A binder for this HTH araC/xylS-type domain-containing protein from Bacteroidota faces a chemically mixed site: a mostly helical surface where aliphatic and aromatic side chains lie among many lysines and several acidic residues. It has to cover nonpolar surface without burying charges that have no partner. The binder here is a 76-residue minibinder. All structures and binding outcomes described are computed predictions, and none comes from an assay.

Target sequence: MNLYNDKILQLQKDIYSKQYLLEQMIRSKKFMDEHFAEKIQLGEISKSANLSKFHFVRLFKKHYGVTPNQYLIEKRVLEAKKLLASGKSVFESCADVGFESASTFSGLFKKITGVAPADYYSKKATLKK

Starting binder sequence: SLEFPYNFRFLDVNRQRLKEAVAGARSREEKLRRLKEALREIAREKGPEAAVEPSPLSELILDHAARDFLERIEYD

Structure prediction before any mutation:
Amino acid sequence: MNLYNDKILQLQKDIYSKQYLLEQMIRSKKFMDEHFAEKIQLGEISKSANLSKFHFVRLFKKHYGVTPNQYLIEKRVLEAKKLLASGKSVFESCADVGFESASTFSGLFKKITGVAPADYYSKKATLKK
Amino acid sequence: SLEFPYNFRFLDVNRQRLKEAVAGARSREEKLRRLKEALREIAREKGPEAAVEPSPLSELILDHAARDFLERIEYD
């Protein structure tokens, strides 16, 4: 039964302007861009915006095309690419961008970039040709 | 339902035109300037419902959308 949650969601739509909600989506993405290597609590972000976690995730995905968690993964992989290109090891890069599991990191990195982290270190300079 | 200006779909539908707008730009600042102008122009063309009134918030939205787009195409 979600009657209570339905009432809360309807009150949020009745109270909040479109501009407020959009500003909260932008602020949330900026926060994740600045803190991507930390453990991010989506519940705390949504609470600071006076939104349920469910409503926050839905609005974020509607605006940015991916869920907040997927965005965080992609941001971490992007930053890991920069670290690997600068000469950091796979292990250091994984830890520095906030992944707790090297196997999870390697799998997601390969899924997003097409190559394993161990093979990336100079691939960007080669691929630019 | 609620639709935000310069969202993912807007950027994706206009991807080629936005990429062309930054062609030949020599700095990131110039690319961002050209992207913001292109985004305003495209929104104006889609009619009054897509138009975004000038304000500090609309400038923040526009700047954020331009930076988001530029980061996405650097990934291509």

Each trial is built on and compared with the reference, the best design up to that point.

Y75D is predicted to weaken binding. The binder's Tyr75, at the end of helix 3, rests against the target's Leu78 and Lys81. Aspartate might seem a good partner for that lysine, but it gives up the ring's broad surface. The variant has no reliable pose, so lost packing is only an inference.

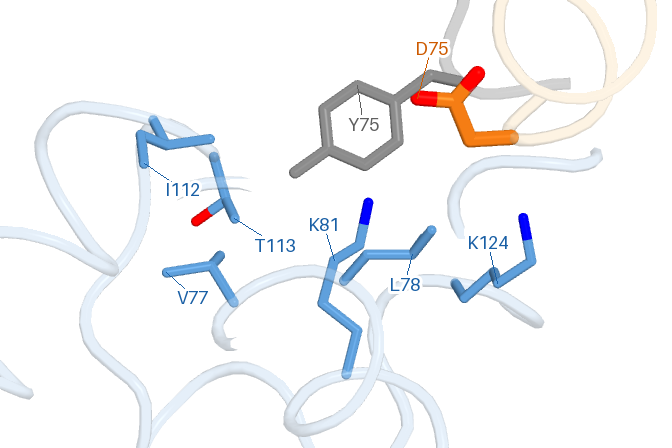
Y75D laid onto the reference pose, with the old side chain gray, the new one orange and target residues, including Leu78 and Lys81, blue. The close-ups each come from a single predicted structure, whose polar contacts are dashed; the discussion ignores those that don't recur across predictions.

For the Y75I variant, we'd expect binding to be weaker than the reference's. Isoleucine offers the target's Leu78 a nonpolar partner, yet this binder cannot be placed with confidence either. Hydrophobicity alone appears insufficient, and tyrosine's reach or flat shape may matter.

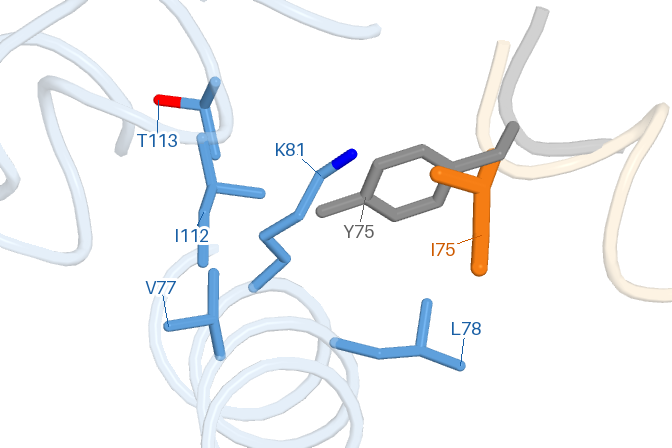
Y75I laid onto the reference pose, near the target's Val77, Leu78 and Lys81.

After S1D and F4Y together, predicted binding deteriorates. In the binder's N-terminal loop, Ser1 hydrogen-bonds to the target's Lys62, while Phe4 nestles among the target's Lys18, Leu21, Leu22, Met25 and His63. A hydroxyl could be costly in that largely nonpolar setting, but the variant's pose is uncertain and neither substitution can be blamed alone.

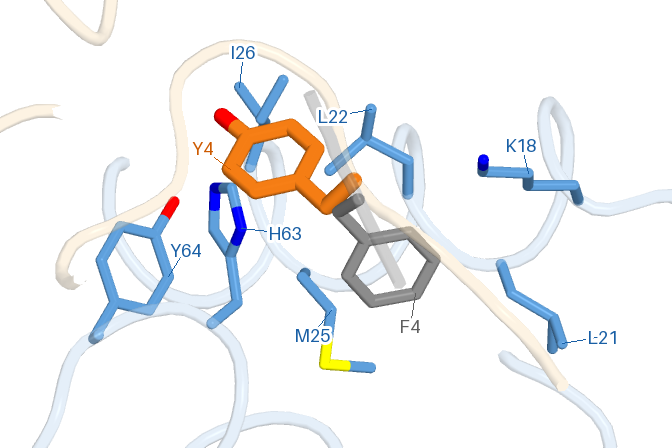
F4Y laid onto the reference pose, among the target's Leu21, Leu22, Met25 and His63.

The thing to know about S1E with A65I is that the pair greatly strengthens the modelled interaction. The binder's Glu1 makes a salt bridge with the target's Lys62, replacing serine's hydrogen bond. In binder helix 3, Ile65 reaches the target's Tyr64, where alanine had no lasting contact. The binder's Leu2 and Phe4 lose touch with the target's Lys18 and His63, respectively. Charge pairing and added packing may both contribute, and both substitutions enter the reference.

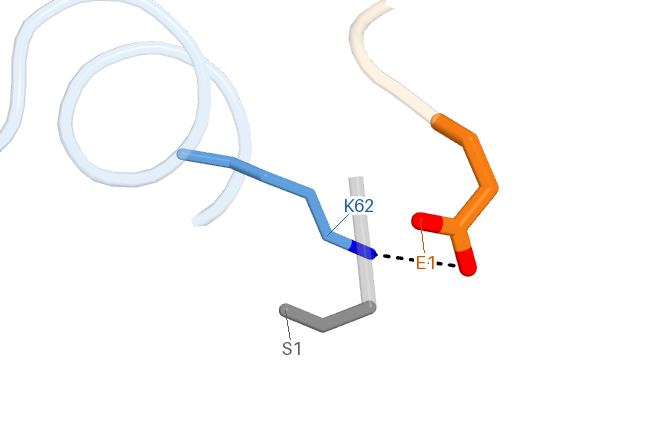
S1E beside the target's Lys62, with the old binder laid onto the new pose.

H64D has essentially no effect on predicted binding. The binder's His64, in helix 3, lies against the target's Ile26, Lys29 and Tyr64 and hydrogen-bonds to that tyrosine. Aspartate adds a salt bridge with Lys29 and keeps the hydrogen bond, but no longer packs against the tyrosine. Gain and loss plausibly cancel, and histidine stays.

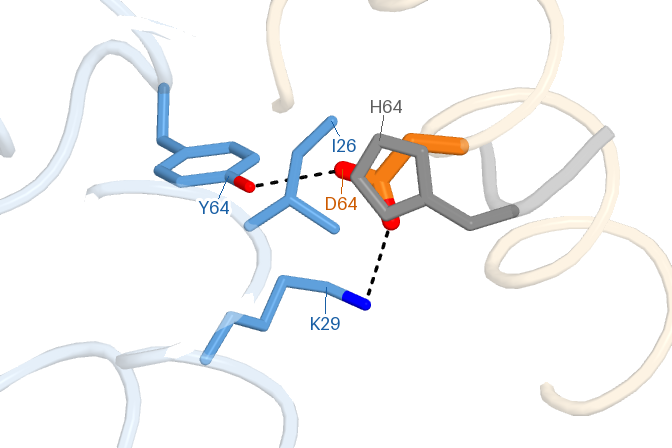
H64D with the target's Ile26, Lys29 and Tyr64.

With L2E, we'd expect weaker binding than the reference's. The binder's loop residue Leu2 now leans on the target's Lys62, which glutamate only grazes. Lysine has a hydrocarbon stem as well as a charged tip, and this substitution seems to surrender packing without earning a salt bridge.

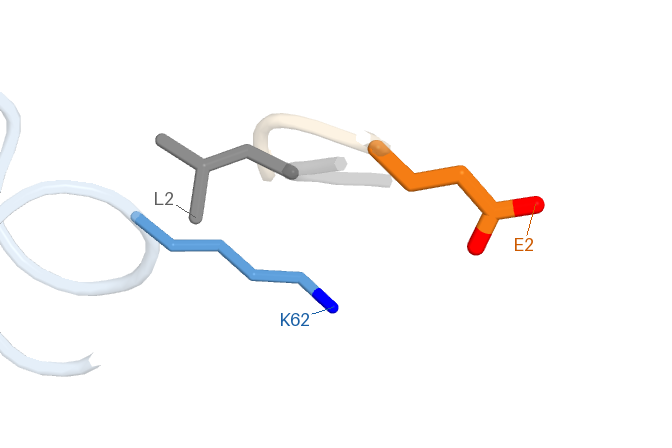
L2E beside the target's Lys62, with the old binder laid onto the new pose.

After I65L, computed binding deteriorates sharply. The binder's Ile65 sits against the target's Tyr64, whereas leucine finds no stable contact. The binder's His64 also loses its packing and hydrogen bond with that tyrosine, and its Asp68 stops packing against the target's Lys29, although its Phe4 regains the target's His63. Since the two side chains are isomers, shape is the likely cause: branching next to the backbone may put isoleucine's bulk where it meets the ring.

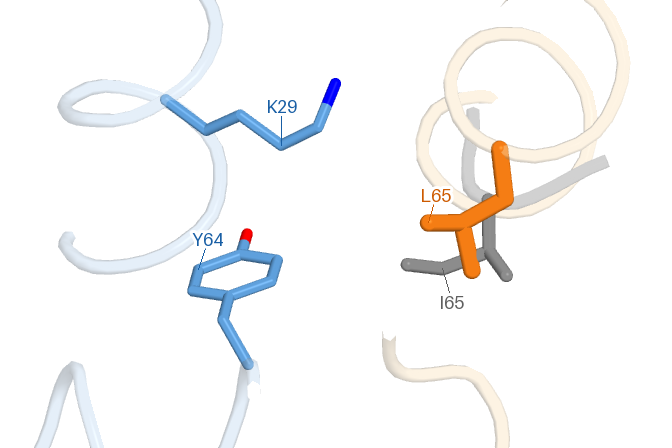
I65L with the target's Lys29 and Tyr64.

L39F combined with H64D leaves the predicted interaction about where it was. Binder position 39, in helix 2, makes no persistent target contact with either side chain. The binder's Asp64 forms a salt bridge with the target's Lys29, but gives up histidine's contacts with the target's Ile26 and Tyr64 and approaches its like-charged Asp33. The binder's Phe4 again picks up the target's His63. These changes may offset one another, and neither substitution is kept.

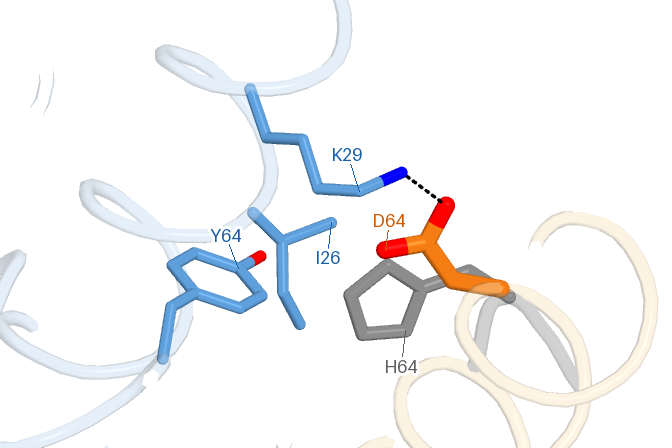
H64D in the double variant, with the target's Ile26, Lys29 and Tyr64.

I61Y improves predicted binding. In binder helix 3, Ile61 only brushes the target's Leu22 and Ile26. Tyrosine settles against both, reaches the target's Tyr64 and hydrogen-bonds to the backbone of its His63. A long ring with a polar tip appears well suited to a nonpolar patch bordered by accessible backbone. The binder's Leu57 also gains the target's Glu23 and Ile26, and its Phe4 gains His63, while its His64 loses packing with Ile26 and Lys29 and the hydrogen bond to Tyr64. Tyr61 joins the reference.

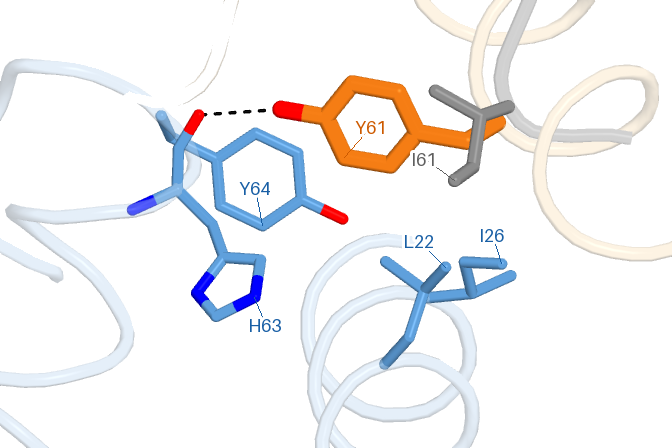
I61Y with the target's Leu22, Ile26, His63 and Tyr64.

For the variant carrying H64E and E71Y, we'd expect binding to fall below the reference's. Binder position 64 only skims the target with either residue. Further along helix 3, Glu71 has salt bridges to the target's Lys75 and Lys82, though it lies near the target's Glu79. Tyrosine exchanges these for packing against the target's Leu78, Glu79 and Lys82 and a hydrogen bond to Glu79. The binder's Asp68 also loses its hydrogen bond to the target's Tyr71. The lost polar contacts may outweigh the new ones, but the substitutions' effects cannot be separated.

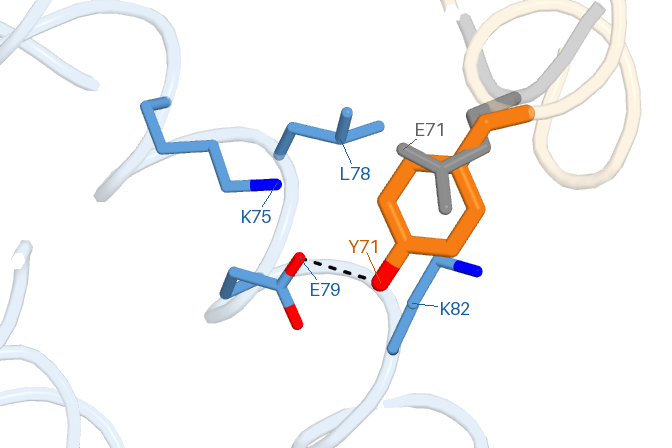
E71Y with the target's Lys75, Leu78, Glu79 and Lys82.

Following Y61I and Y75D, modelled binding deteriorates severely, and no dependable pose emerges. The first substitution undoes the gain at binder position 61. The second removes a ring that now lies along the target's Leu78, Lys81 and Lys82. The result agrees with the earlier single substitutions, which favor tyrosine at both positions.

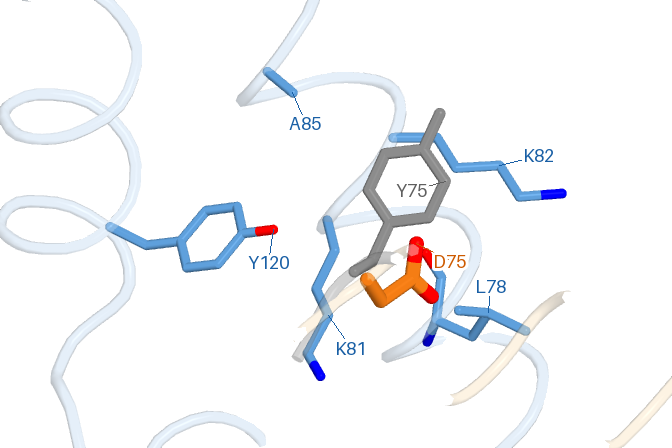
Y75D laid onto the reference pose, near the target's Leu78, Lys81, Lys82 and Tyr120.

The thing to know about F8L is that it greatly weakens the predicted interaction. Phe8, in binder helix 1, touches the target's Tyr64 and Tyr71 and shares a backbone hydrogen bond with Tyr64. Leucine preserves that bond and the Tyr71 contact but loses the packing against Tyr64. The binder's Leu57 and Tyr61 also leave the target's Ile26, and its Arg72 loses a salt bridge to the target's Glu74. The ring may therefore help seat helix 3 as well.

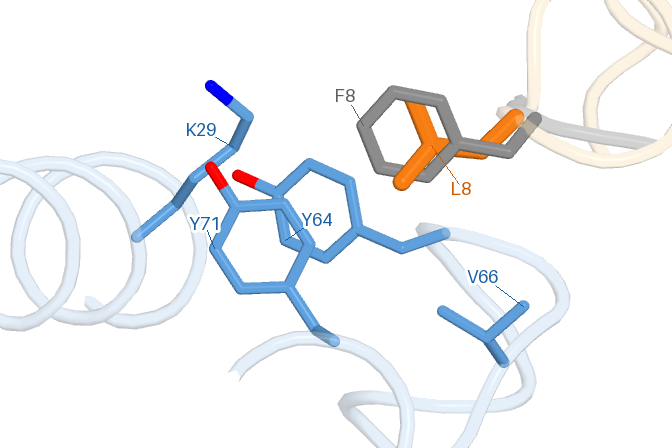
F8L with the target's Lys29, Tyr64, Val66 and Tyr71.

F8E is predicted to weaken binding greatly. The variant cannot be positioned reliably, so its contacts are unknown. A carboxylate is costly to strip of water and probably a poor replacement for a ring beside the target's tyrosines, even with the target's Lys29 nearby.

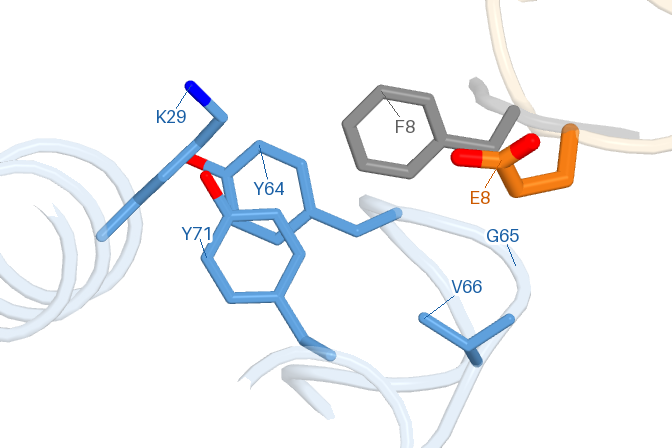
F8E laid onto the reference pose, near the target's Lys29, Tyr64 and Tyr71.

For H64D, now made alongside the binder's Tyr61, we'd expect stronger binding than the reference's. Histidine here makes only glancing contact with the target's Ile26, Lys29 and Lys30. Aspartate packs against Lys29 and forms a salt bridge with it, despite the target's Asp33 close by. The earlier neutral results suggest an explanation: histidine then had useful contacts to lose, and now it has little to give up. Asp64 is carried forward.

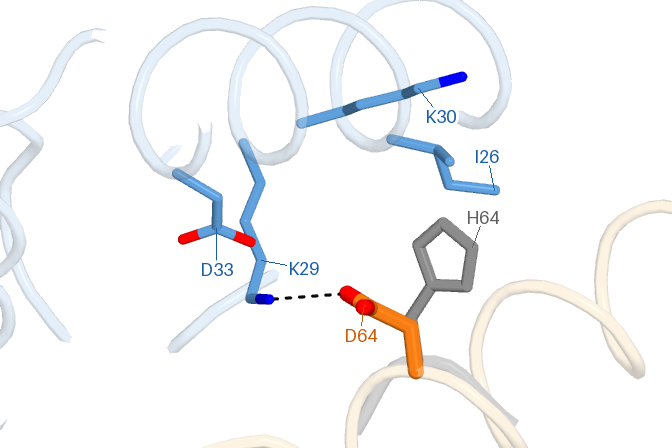
H64D with the target's Ile26, Lys29, Lys30 and Asp33.

After E71Q, predicted binding remains comparable. The binder's Glu71 pairs with the target's Lys82 but sits near its Glu79. Glutamine hydrogen-bonds to Lys82 and removes the like-charge encounter, so weaker attraction may be balanced by less repulsion. The reference keeps glutamate.

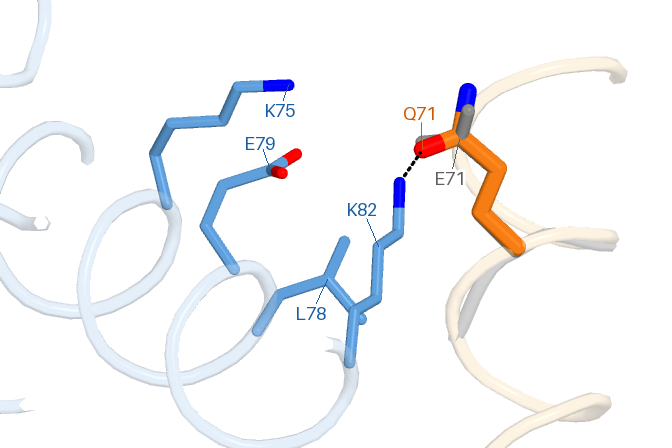
E71Q with the target's Lys75, Leu78, Glu79 and Lys82.

What N7L does is greatly weaken the modelled interaction. The binder's Asn7, in the loop before helix 1, lies against the target's Tyr64 and Gly65, while leucine contacts Tyr64 and Val66. The binder's Phe8 loses its backbone hydrogen bond to Tyr64 and its contact with the target's Lys29, and the binder's Phe4 leaves the target's His63. Leucine seems to disturb the close fit between the backbones.

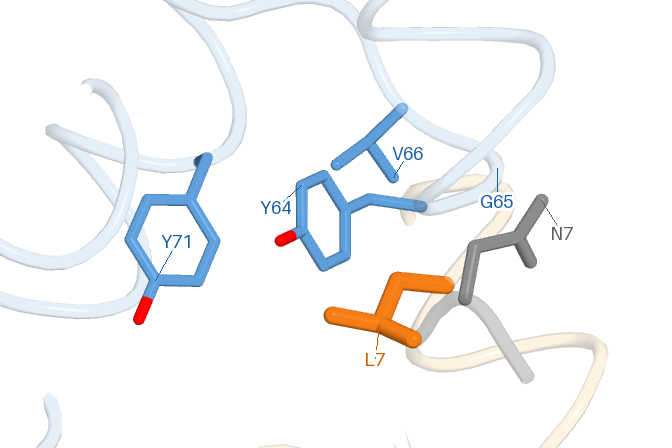
N7L with the target's Tyr64, Gly65 and Val66, the old binder laid onto the new pose.

E3D together with N7G weakens predicted binding. In the binder's loop, Asp3 rests against the target's Lys62, which glutamate hardly reached, while Gly7 retains only faint contact with the target's His63, Tyr64 and Gly65. Lost asparagine packing and a more flexible backbone could explain the decline, although E3D may contribute.

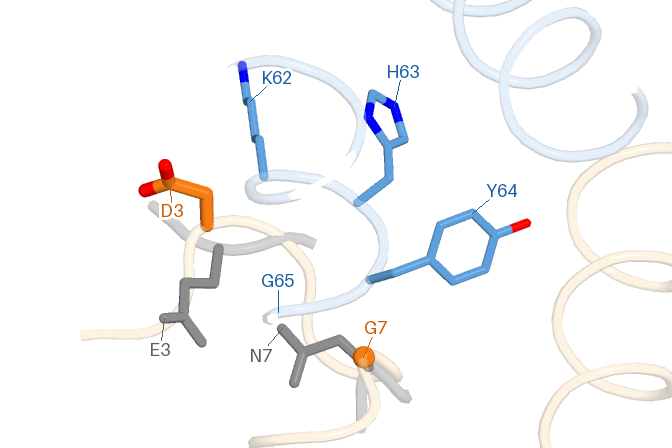
N7G and E3D with the target's Lys62, His63, Tyr64 and Gly65.

The best design overall carries S1E, I61Y, H64D and A65I. It is predicted to bind far better than the starting binder, and its interface is modelled with confidence.

Final binder sequence: ELEFPYNFRFLDVNRQRLKEAVAGARSREEKLRRLKEALREIAREKGPEAAVEPSPLSELYLDDIARDFLERIEYD

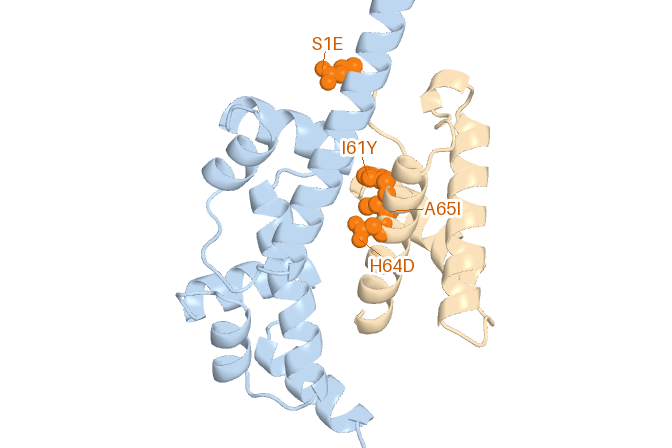
The final complex, with the target pale blue, the binder pale orange and the side chains that differ from the start as orange spheres.

The predictions favor a binder that surrounds the target's Tyr64 with well-fitted side chains: phenylalanine at binder position 8, isoleucine at 65 and tyrosine at 61, which also covers the target's Leu22 and Ile26. Asparagine at binder position 7 appears to support the neighboring backbone hydrogen bond, and tyrosine at 75 covers a separate patch around the target's Leu78 and Lys81.

Around this packing, the favored design sets acidic residues against the target's basic ones. The binder's Glu1, never tested alone, pairs with the target's Arg58 and Lys62, and its Asp64 pairs with the target's Lys29, a predicted benefit seen only once Tyr61 is present. Binder position 71 accepts glutamate or glutamine. The predictions disfavor acids at binder positions 2, 8 and 75 despite the nearby lysines, aliphatic replacements for the rings at 8, 61 and 75, and leucine at 7 or 65.